The target is RraB, a ribonuclease E inhibitor from Bacillaceae, in a sequence that may cover just one domain: MFFKKRKFPRDEDGDVLHALDKYGCDFSVEQTVEFVIDVPNEISGIQVLEVLKTEGYRCELDHDEEEEMWTVYCFNDMMLTYEGIVEIQNKLRDLVHPLDGEIDGWGVGLEE

The starting binder is a nanobody: QVQLVESGGGLVQPGGSLRLSCAASGFTISSYWMTWVRQAPGKGPEWIATISNSDRKFYADSTKGRFTISRDNAKNTLYLQMTSLKPEDTALYYCARNRTNGIFATGYAYRGPGTQVTVSS

Predicted starting complex, target first:
């Protein structure tokens, strides 16, 4: 009900961080952040998985057979900060781009 | 196969209202978190609103209480009611099925082609 003062830049990442803060996500503890990586095929997906796992990330490769889409989900337990979110996205982008991976955002799961 | 088709956009004057619809097929809309996103020319996508499968509603501050997300499970359709529209609301609006439960910056692979909203005097 009450207006929540905005602590984050007004961009895609800041908007989500502000929403999470507004809706009661606990910024005082680590949260599991899910980063989404699109890959064009299974070969790229497996290569992305191997690179990211070697770097210490927990990752899953998903194939939506009906839509013919391949996605790598990368999970990182971290404190939610704007700088941290931007840094991880940049790091992941550098790792996956040579393998035809494209970062397609991030989020935090919320319980019902 | 997941399909989402948006409708209800158009040209409207500042202060006007529009109701966007998103007809879903290939899945049951009440089982998923659903999101509205908009994208203006030359800008990145902007999260607008999300509705959970239990009807919890989450809004970006840019809506400032002017937009309402809802759904009609019997019609398998998601809605965005927009009022007090401003030129800065001009964008392509699309609905998306969330990949997982939560609020996300992007990652909307399951989305429609969008419906254009243009607010101009």
């Amino acid at each position: 009900m009450f207006f929540k003062k905005r602590k984050f830049p007004r961009d895609e990442d800041g908007d989500v961080l502000h929403a999470l803060d507004k809706y009661g996500c606990d910024f005082s503890v680590e949260q599991t952040v899910e980063f989404v990586i699109d890959v064009p095929n299974e070969i790229s997906g497996i290569q992305v998985l191997e690179v990211l796992k070697t770097e210490g990330y927990r990752c899953e490769l998903d194939h939506d057979e009906e839509e013919e889409m391949w996605t790598v989900y990368c999970f990182n337990d971290m404190m939610l900060t704007y700088e941290g979110i931007v840094e991880i996205q940049n790091k992941l982008r550098d790792l996956v781009h040579p393998l035809d991976g494209e970062i397609d955002g991030w989020g935090v799961g919320l319980e019902e | 196969q997941v399909q989402l088709v948006e409708s209800g956009g158009g040209l409207v004057q500042p202060g006007g209202s529009l109701r966007l619809s998103c007809a879903a097929s290939g899945f049951t809309i009440s089982s998923y978190w659903m999101t509205w996103v908009r994208q203006a020319p030359g800008k990145g996508p902007e999260w607008i609103a999300t509705i959970s499968n239990s009807d919890r509603k989450f809004y970006a501050d840019s809506t400032k209480g002017r937009f309402t997300i809802s759904r009609d499970n019997a019609k398998n359709t998601l809605y965005l009611q927009m009022t007090s529209l401003k030129p800065e609301d001009t964008a392509l609006y699309y609905c998306a099925r969330n990949r997982t439960n939560g609020i996300f910056a992007t990652g909307y692979a399951y989305r429609g082609p969008g419906t254009q909203v243009t607010v101009s005097s």

The site has a helical face, where target Val16, Ala19, Leu20 and Tyr23 follow the acidic Glu12, Asp13 and Asp15. It also includes strands bearing Glu34, Met69, Tyr73 and the stretch from Asp104 to Gly109, which leads into the target's tail, Leu110 to Glu112. Both chains are numbered sequentially, without an antibody numbering scheme. All structures and binding outcomes here are computed predictions, not measurements. Each mutant is made from and compared with the incumbent, the best design so far.

What does W33F/A105L, in CDR1 and CDR3, do to the starting design? Predicted binding is greatly reduced. Binder Trp33 packs against target Leu110 and Glu112 and hydrogen bonds to the latter, whereas phenylalanine has no donor and hardly reaches either. Binder Leu105 lies against target Glu12 and Val16 but loses alanine's packing and backbone hydrogen bond with target Trp106. The larger side chain may push the backbones apart, though either edit could be responsible.

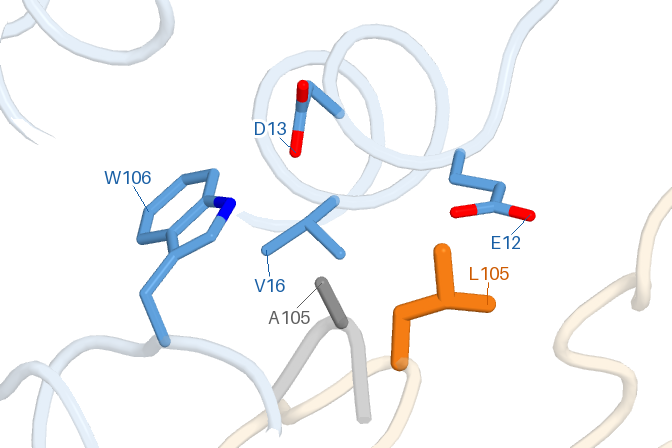
A105L is shown with target Glu12, Asp13, Val16 and Trp106, the old side chain gray, the new one orange and the target's residues blue. The close-ups each come from a single predicted structure, whose polar contacts are dashed; the text follows the consensus of the predictions, so the two can differ.

How does F104H/T106N, within CDR3, compare? It ranks higher and becomes the incumbent. Binder Phe104 rests on target Glu34, Trp106 and Gly107; histidine rests on Gly105 and Trp106 and hydrogen bonds to the target backbone at Asp104 and Trp106. Binder Asn106 trades threonine's bond to the target Asp104 backbone for bonds to target Glu12, Asp13 and Gly105. These polar links may outweigh losses elsewhere, including the bond from binder Thr100 to target Glu34, but neither edit can be credited alone.

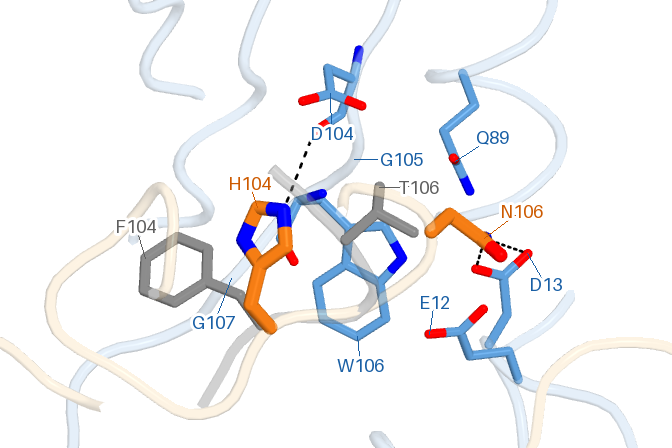
F104H/T106N is shown with target Glu12, Asp13 and Asp104 through Gly107.

What follows from W33A/I103L? Predicted binding is essentially unchanged, and the incumbent stays. Binder Trp33 only grazes target Glu112 in this incumbent, so alanine, which makes no lasting contact, may have little to lose. In CDR3, Leu103 keeps isoleucine's contacts with target Ala19, Leu20 and Leu110, leaves Val16 and adds a backbone hydrogen bond with target Val108.

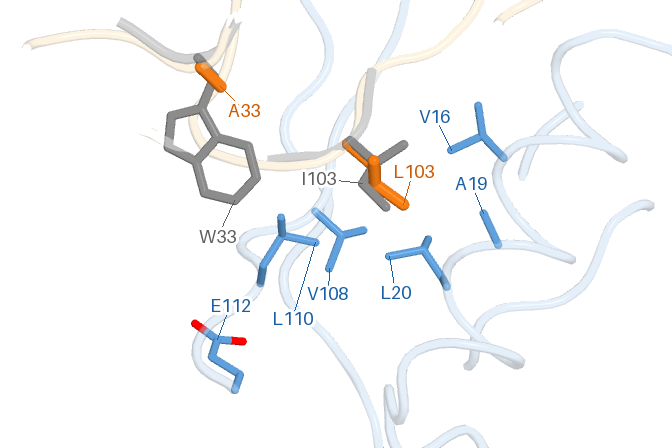
W33A/I103L appears with target Val16, Ala19, Leu20, Val108, Leu110 and Glu112.

Where does the CDR3 mutant G102Y/Y110M land? It comes out behind in the prediction. Binder Tyr102 covers target Glu34 and Gly107 through Gly109, where glycine makes little contact. Binder Met110, however, gives up tyrosine's packing against target Met69 and only brushes Glu67, and binder Val2 loses its hold on that glutamate. The added surface apparently fails to repay these losses.

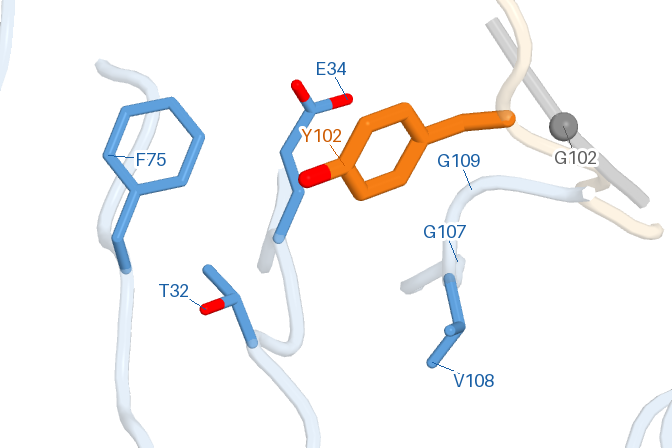
G102Y is drawn beside target Glu34, Gly107, Val108 and Gly109.

What happens with I103Q/N106H, in the same loop? It ranks far lower. The mutant cannot be placed reliably on the target, so there are no new contacts to read. Plausibly, polar glutamine suits target Val16, Ala19, Leu20 and Leu110 less well than isoleucine does, and histidine may not reproduce the hydrogen bonds of binder Asn106.

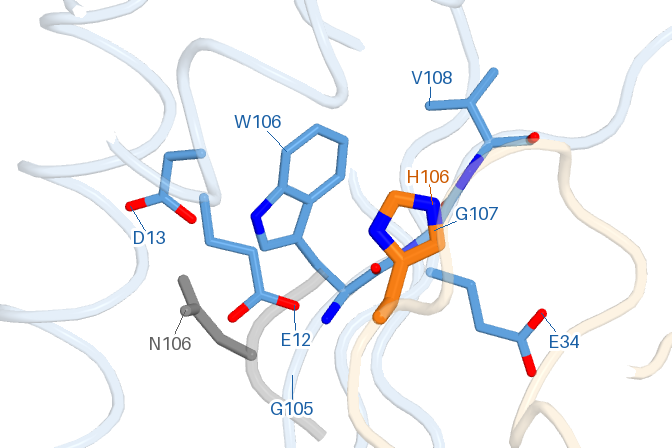
N106H, laid onto the incumbent's pose, is shown near target Glu12, Asp13, Gly105 and Trp106.

How does Y59F/A109V, in CDR2 and CDR3, fare? Predicted binding is improved, and both edits are carried forward. Binder position 59 bonds to target Lys22 and Tyr23 through its backbone, so removing the hydroxyl preserves those links. Binder Val109 exchanges alanine's backbone bond to target Asp104 for nonpolar contact with target Met69, while binder Arg99 gains a salt bridge to target Glu34. The visible changes center on CDR3, although the edits are not tested separately.

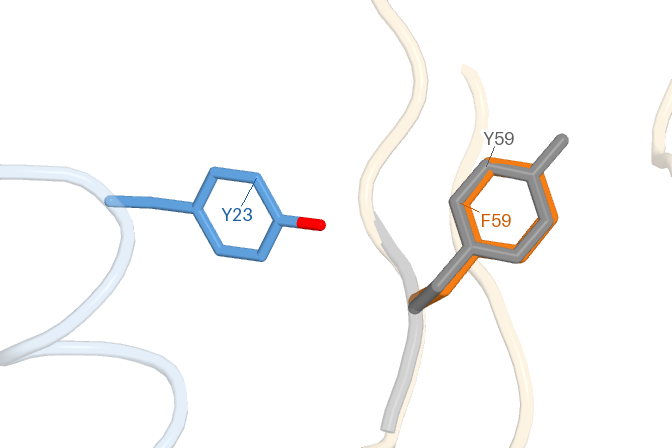
Y59F is shown next to target Tyr23.

What is the effect of I103L/H104F? This mutant outperforms the incumbent in silico and replaces it. Here binder Ile103 touches target Val16 and Leu110; leucine reaches Ala19, Leu20 and Leu110 and keeps the backbone bond with target Val108. The restored binder Phe104 adds target Glu34 to histidine's contacts with Trp106 and Gly107. Closer packing is a reasonable inference, yet Leu103 brings no net gain alongside W33A, and His104 belongs to an earlier improvement, so partner edits may matter.

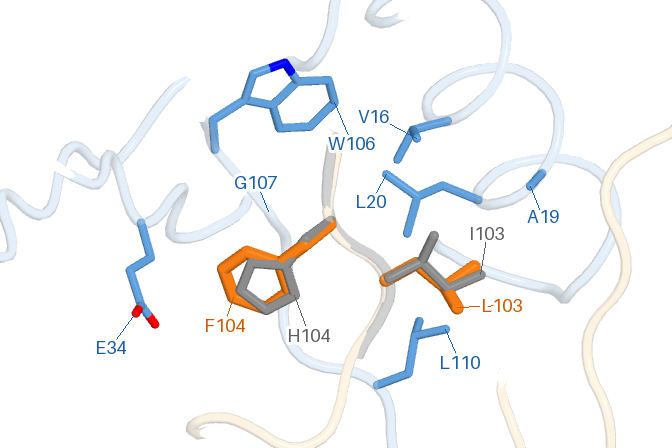
I103L/H104F appears among target Val16, Ala19, Leu20, Glu34, Trp106, Gly107 and Leu110.

What does N101Q/G107K do in CDR3? Predicted binding is weaker. Binder Asn101 and Gly107 make backbone-to-backbone hydrogen bonds with target Leu110 and Asp104, respectively, and both bonds disappear. The glutamine only skims the target, and the lysine leans on Asp104 without forming a salt bridge. Backbone pairing seems to be worth more here than a nearby positive charge.

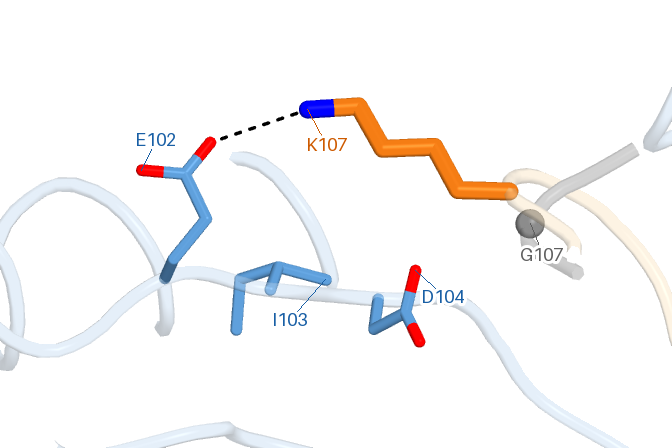
G107K is shown with target Glu102, Ile103 and Asp104, the old binder laid onto the new pose.

How does W33R/R99M, spanning CDR1 and CDR3, rank? It falls far behind in the prediction, and no dependable pose emerges. The edits remove the tryptophan that lies on target Leu110 and Glu112, and the arginine that pairs with target Glu34 and Glu60 and rests on Tyr73. Methionine cannot form those salt bridges, but without a pose the cost of what is removed cannot be separated from that of what is introduced.

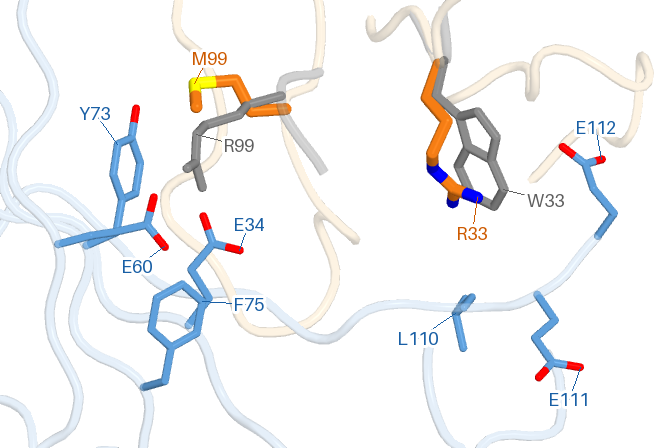
W33R/R99M, laid onto the incumbent's pose, is drawn with target Glu34, Glu60, Tyr73, Leu110 and Glu112.

What about the neighboring CDR3 edits A105M/N106F? Predicted binding is much weaker. Binder Met105 contacts target Asp15 and Val16 but, like leucine before it, loses alanine's backbone bond with target Trp106, again suggesting limited room. Binder Phe106 lies against target Glu12 and forfeits the hydrogen bonds that asparagine now makes to the side chain and backbone of target Asp104.

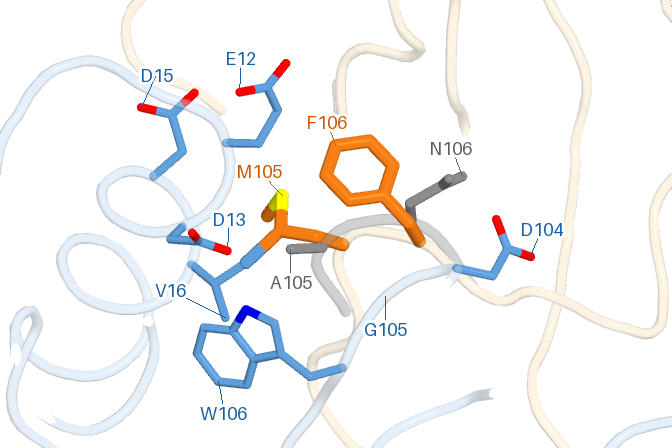
A105M/N106F is shown with target Glu12, Asp15, Val16, Asp104 and Trp106.

What comes of R56N/F58Y in CDR2? It ranks about level, and neither edit is kept. Binder Arg56 bonds to the target backbone at Tyr23 and Glu111, whereas asparagine bonds to target Glu112. Binder Tyr58 retains the ring's packing against target Tyr23 and Leu110 and also bonds to Glu112. Binder Trp33 and Ser54 lose their own bonds to that glutamate, so it seems simply to change partners.

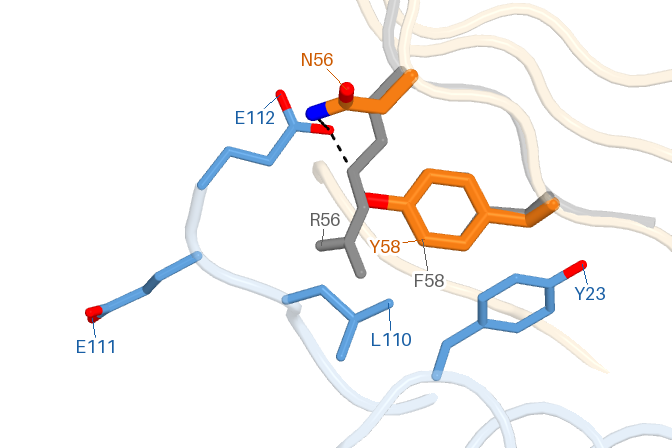
R56N/F58Y appears beside target Tyr23, Leu110, Glu111 and Glu112.

How does F104Y/N106F perform? It underperforms in silico. Binder Tyr104 preserves phenylalanine's packing and adds a hydrogen bond to target Glu34, while binder Thr100 loses its bond to the same residue. Binder Phe106 again abandons target Asp104 for Glu12. Both mutants containing N106F rank lower, which suggests a cost to losing the amide, though the edit is never tried alone.

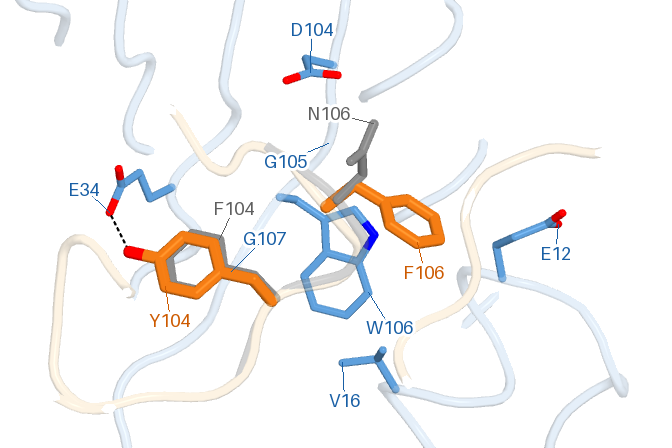
F104Y/N106F is drawn with target Glu12, Glu34, Asp104, Trp106 and Gly107.

And F104L/N106S, at the same positions? Predicted binding is sharply reduced. Binder Leu104 makes only glancing contact with target Val16, Trp106 and Gly107, in place of the ring's firm packing. Binder Ser106 still bonds to the side chain of target Asp104 but misses its backbone. Binder Trp33 also loosens its hold on the target's tail, so the smaller residues may unsettle more than their immediate surroundings.

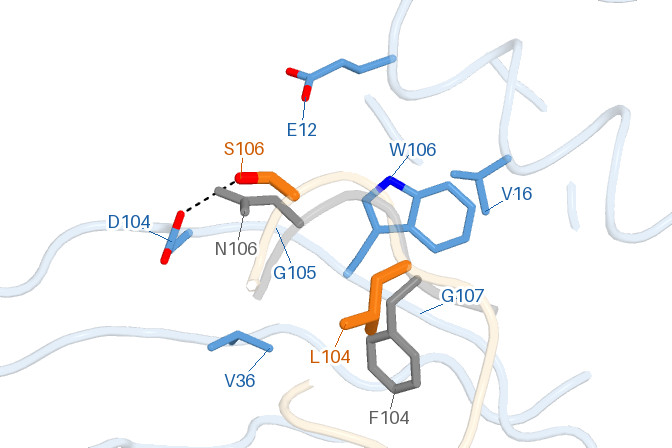
F104L/N106S is shown near target Val16, Asp104, Trp106 and Gly107.

Where does F104P/G107S place? It ranks much lower. Binder Pro104 scarcely meets target Trp106 and Gly107, on which phenylalanine rests, and its constrained backbone may distort the loop. Binder Ser107 bonds to the backbone of target Asp104 and touches Gly105, replacing glycine's backbone-to-backbone link. Farther away, binder Trp33 loses its contacts with target Leu110 and Glu112.

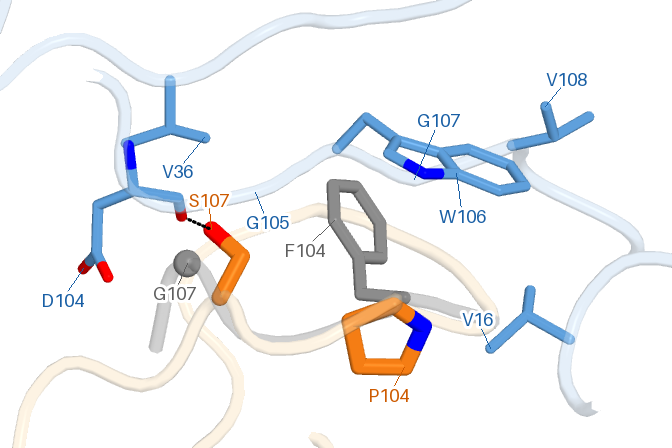
F104P/G107S appears with target Val16 and Asp104 through Val108.

What results from R99G/F104M, also in CDR3? Predicted binding is about the same, so the incumbent remains. Binder Gly99 loses arginine's salt bridges to target Glu34 and Glu60, and binder Met104 keeps only target Gly107 among phenylalanine's partners. Binder Thr100 gains contact with target Val108, but the contacts do not explain the tie. At least in this combination, both the arginine and the aromatic ring are dispensable.

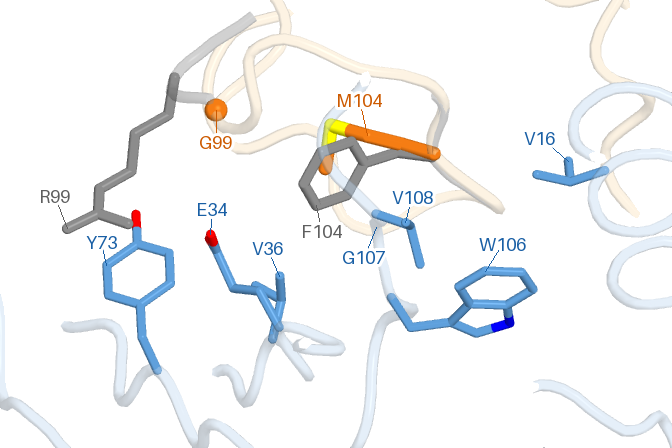
R99G/F104M is shown with target Glu34, Tyr73, Trp106, Gly107 and Val108.

How does S54R/R99W, in CDR2 and CDR3, compare? It underperforms heavily in silico. Binder Arg54 touches target Glu112 but loses serine's hydrogen bond and forms no salt bridge. Binder Trp99 lies against target Glu34 and Tyr73 and hydrogen bonds to Glu34, without arginine's charge pairing. Since glycine is tolerated at position 99 alongside F104M, added bulk at either edited position seems a likelier cause than the lost salt bridges alone.

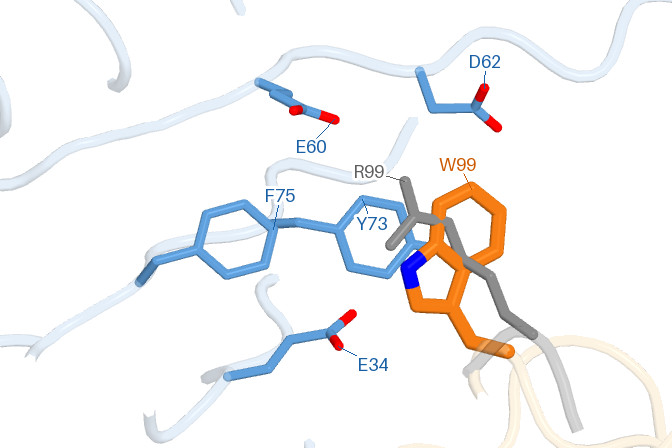
R99W is drawn among target Glu34, Glu60, Asp62, Tyr73 and Phe75.

The best design overall is the incumbent established by I103L/H104F. It differs from the start by Y59F/I103L/T106N/A109V, has a confidently modelled interface and shows far stronger predicted binding.

Its sequence is: QVQLVESGGGLVQPGGSLRLSCAASGFTISSYWMTWVRQAPGKGPEWIATISNSDRKFFADSTKGRFTISRDNAKNTLYLQMTSLKPEDTALYYCARNRTNGLFANGYVYRGPGTQVTVSS

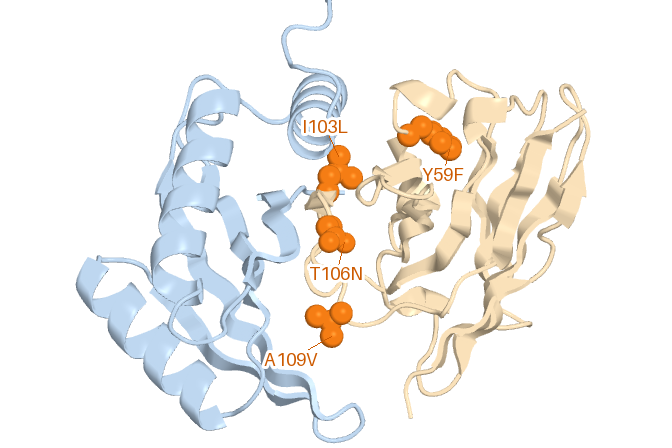
The final complex is shown with the target pale blue, the binder pale orange and the side chains that differ from the start as orange spheres.

Against this target, the predictions favor a CDR3 that pairs its backbone with the stretch from target Asp104 to Leu110, through binder positions 101, 103, 105 and 107. Along that loop they favor a nonpolar residue such as leucine at 103, facing target Ala19, Leu20 and Leu110, a small alanine at 105, asparagine at 106 to bond with target Asp104, and glycine at 107. Phenylalanine suits binder position 104, though histidine and methionine are workable in some combinations.

Around this core, the top-ranked design sets binder Val109 against target Met69 and binder Phe58 against target Tyr23 and Leu110, and offers target Glu112 hydrogen bond donors from CDR1 and CDR2, whose identity can vary. Binder Arg99 complements target Glu34 and Glu60 without being essential.

Because every mutant pairs two edits, the cautions are inferences. The predictions disfavor binders with bulk at 105, rings at 106, a polar residue at 103, leucine or proline at 104, or large replacements at 54 and 99 together, and they generally disfavor side chains that gain contact at the expense of backbone pairing in the middle of CDR3.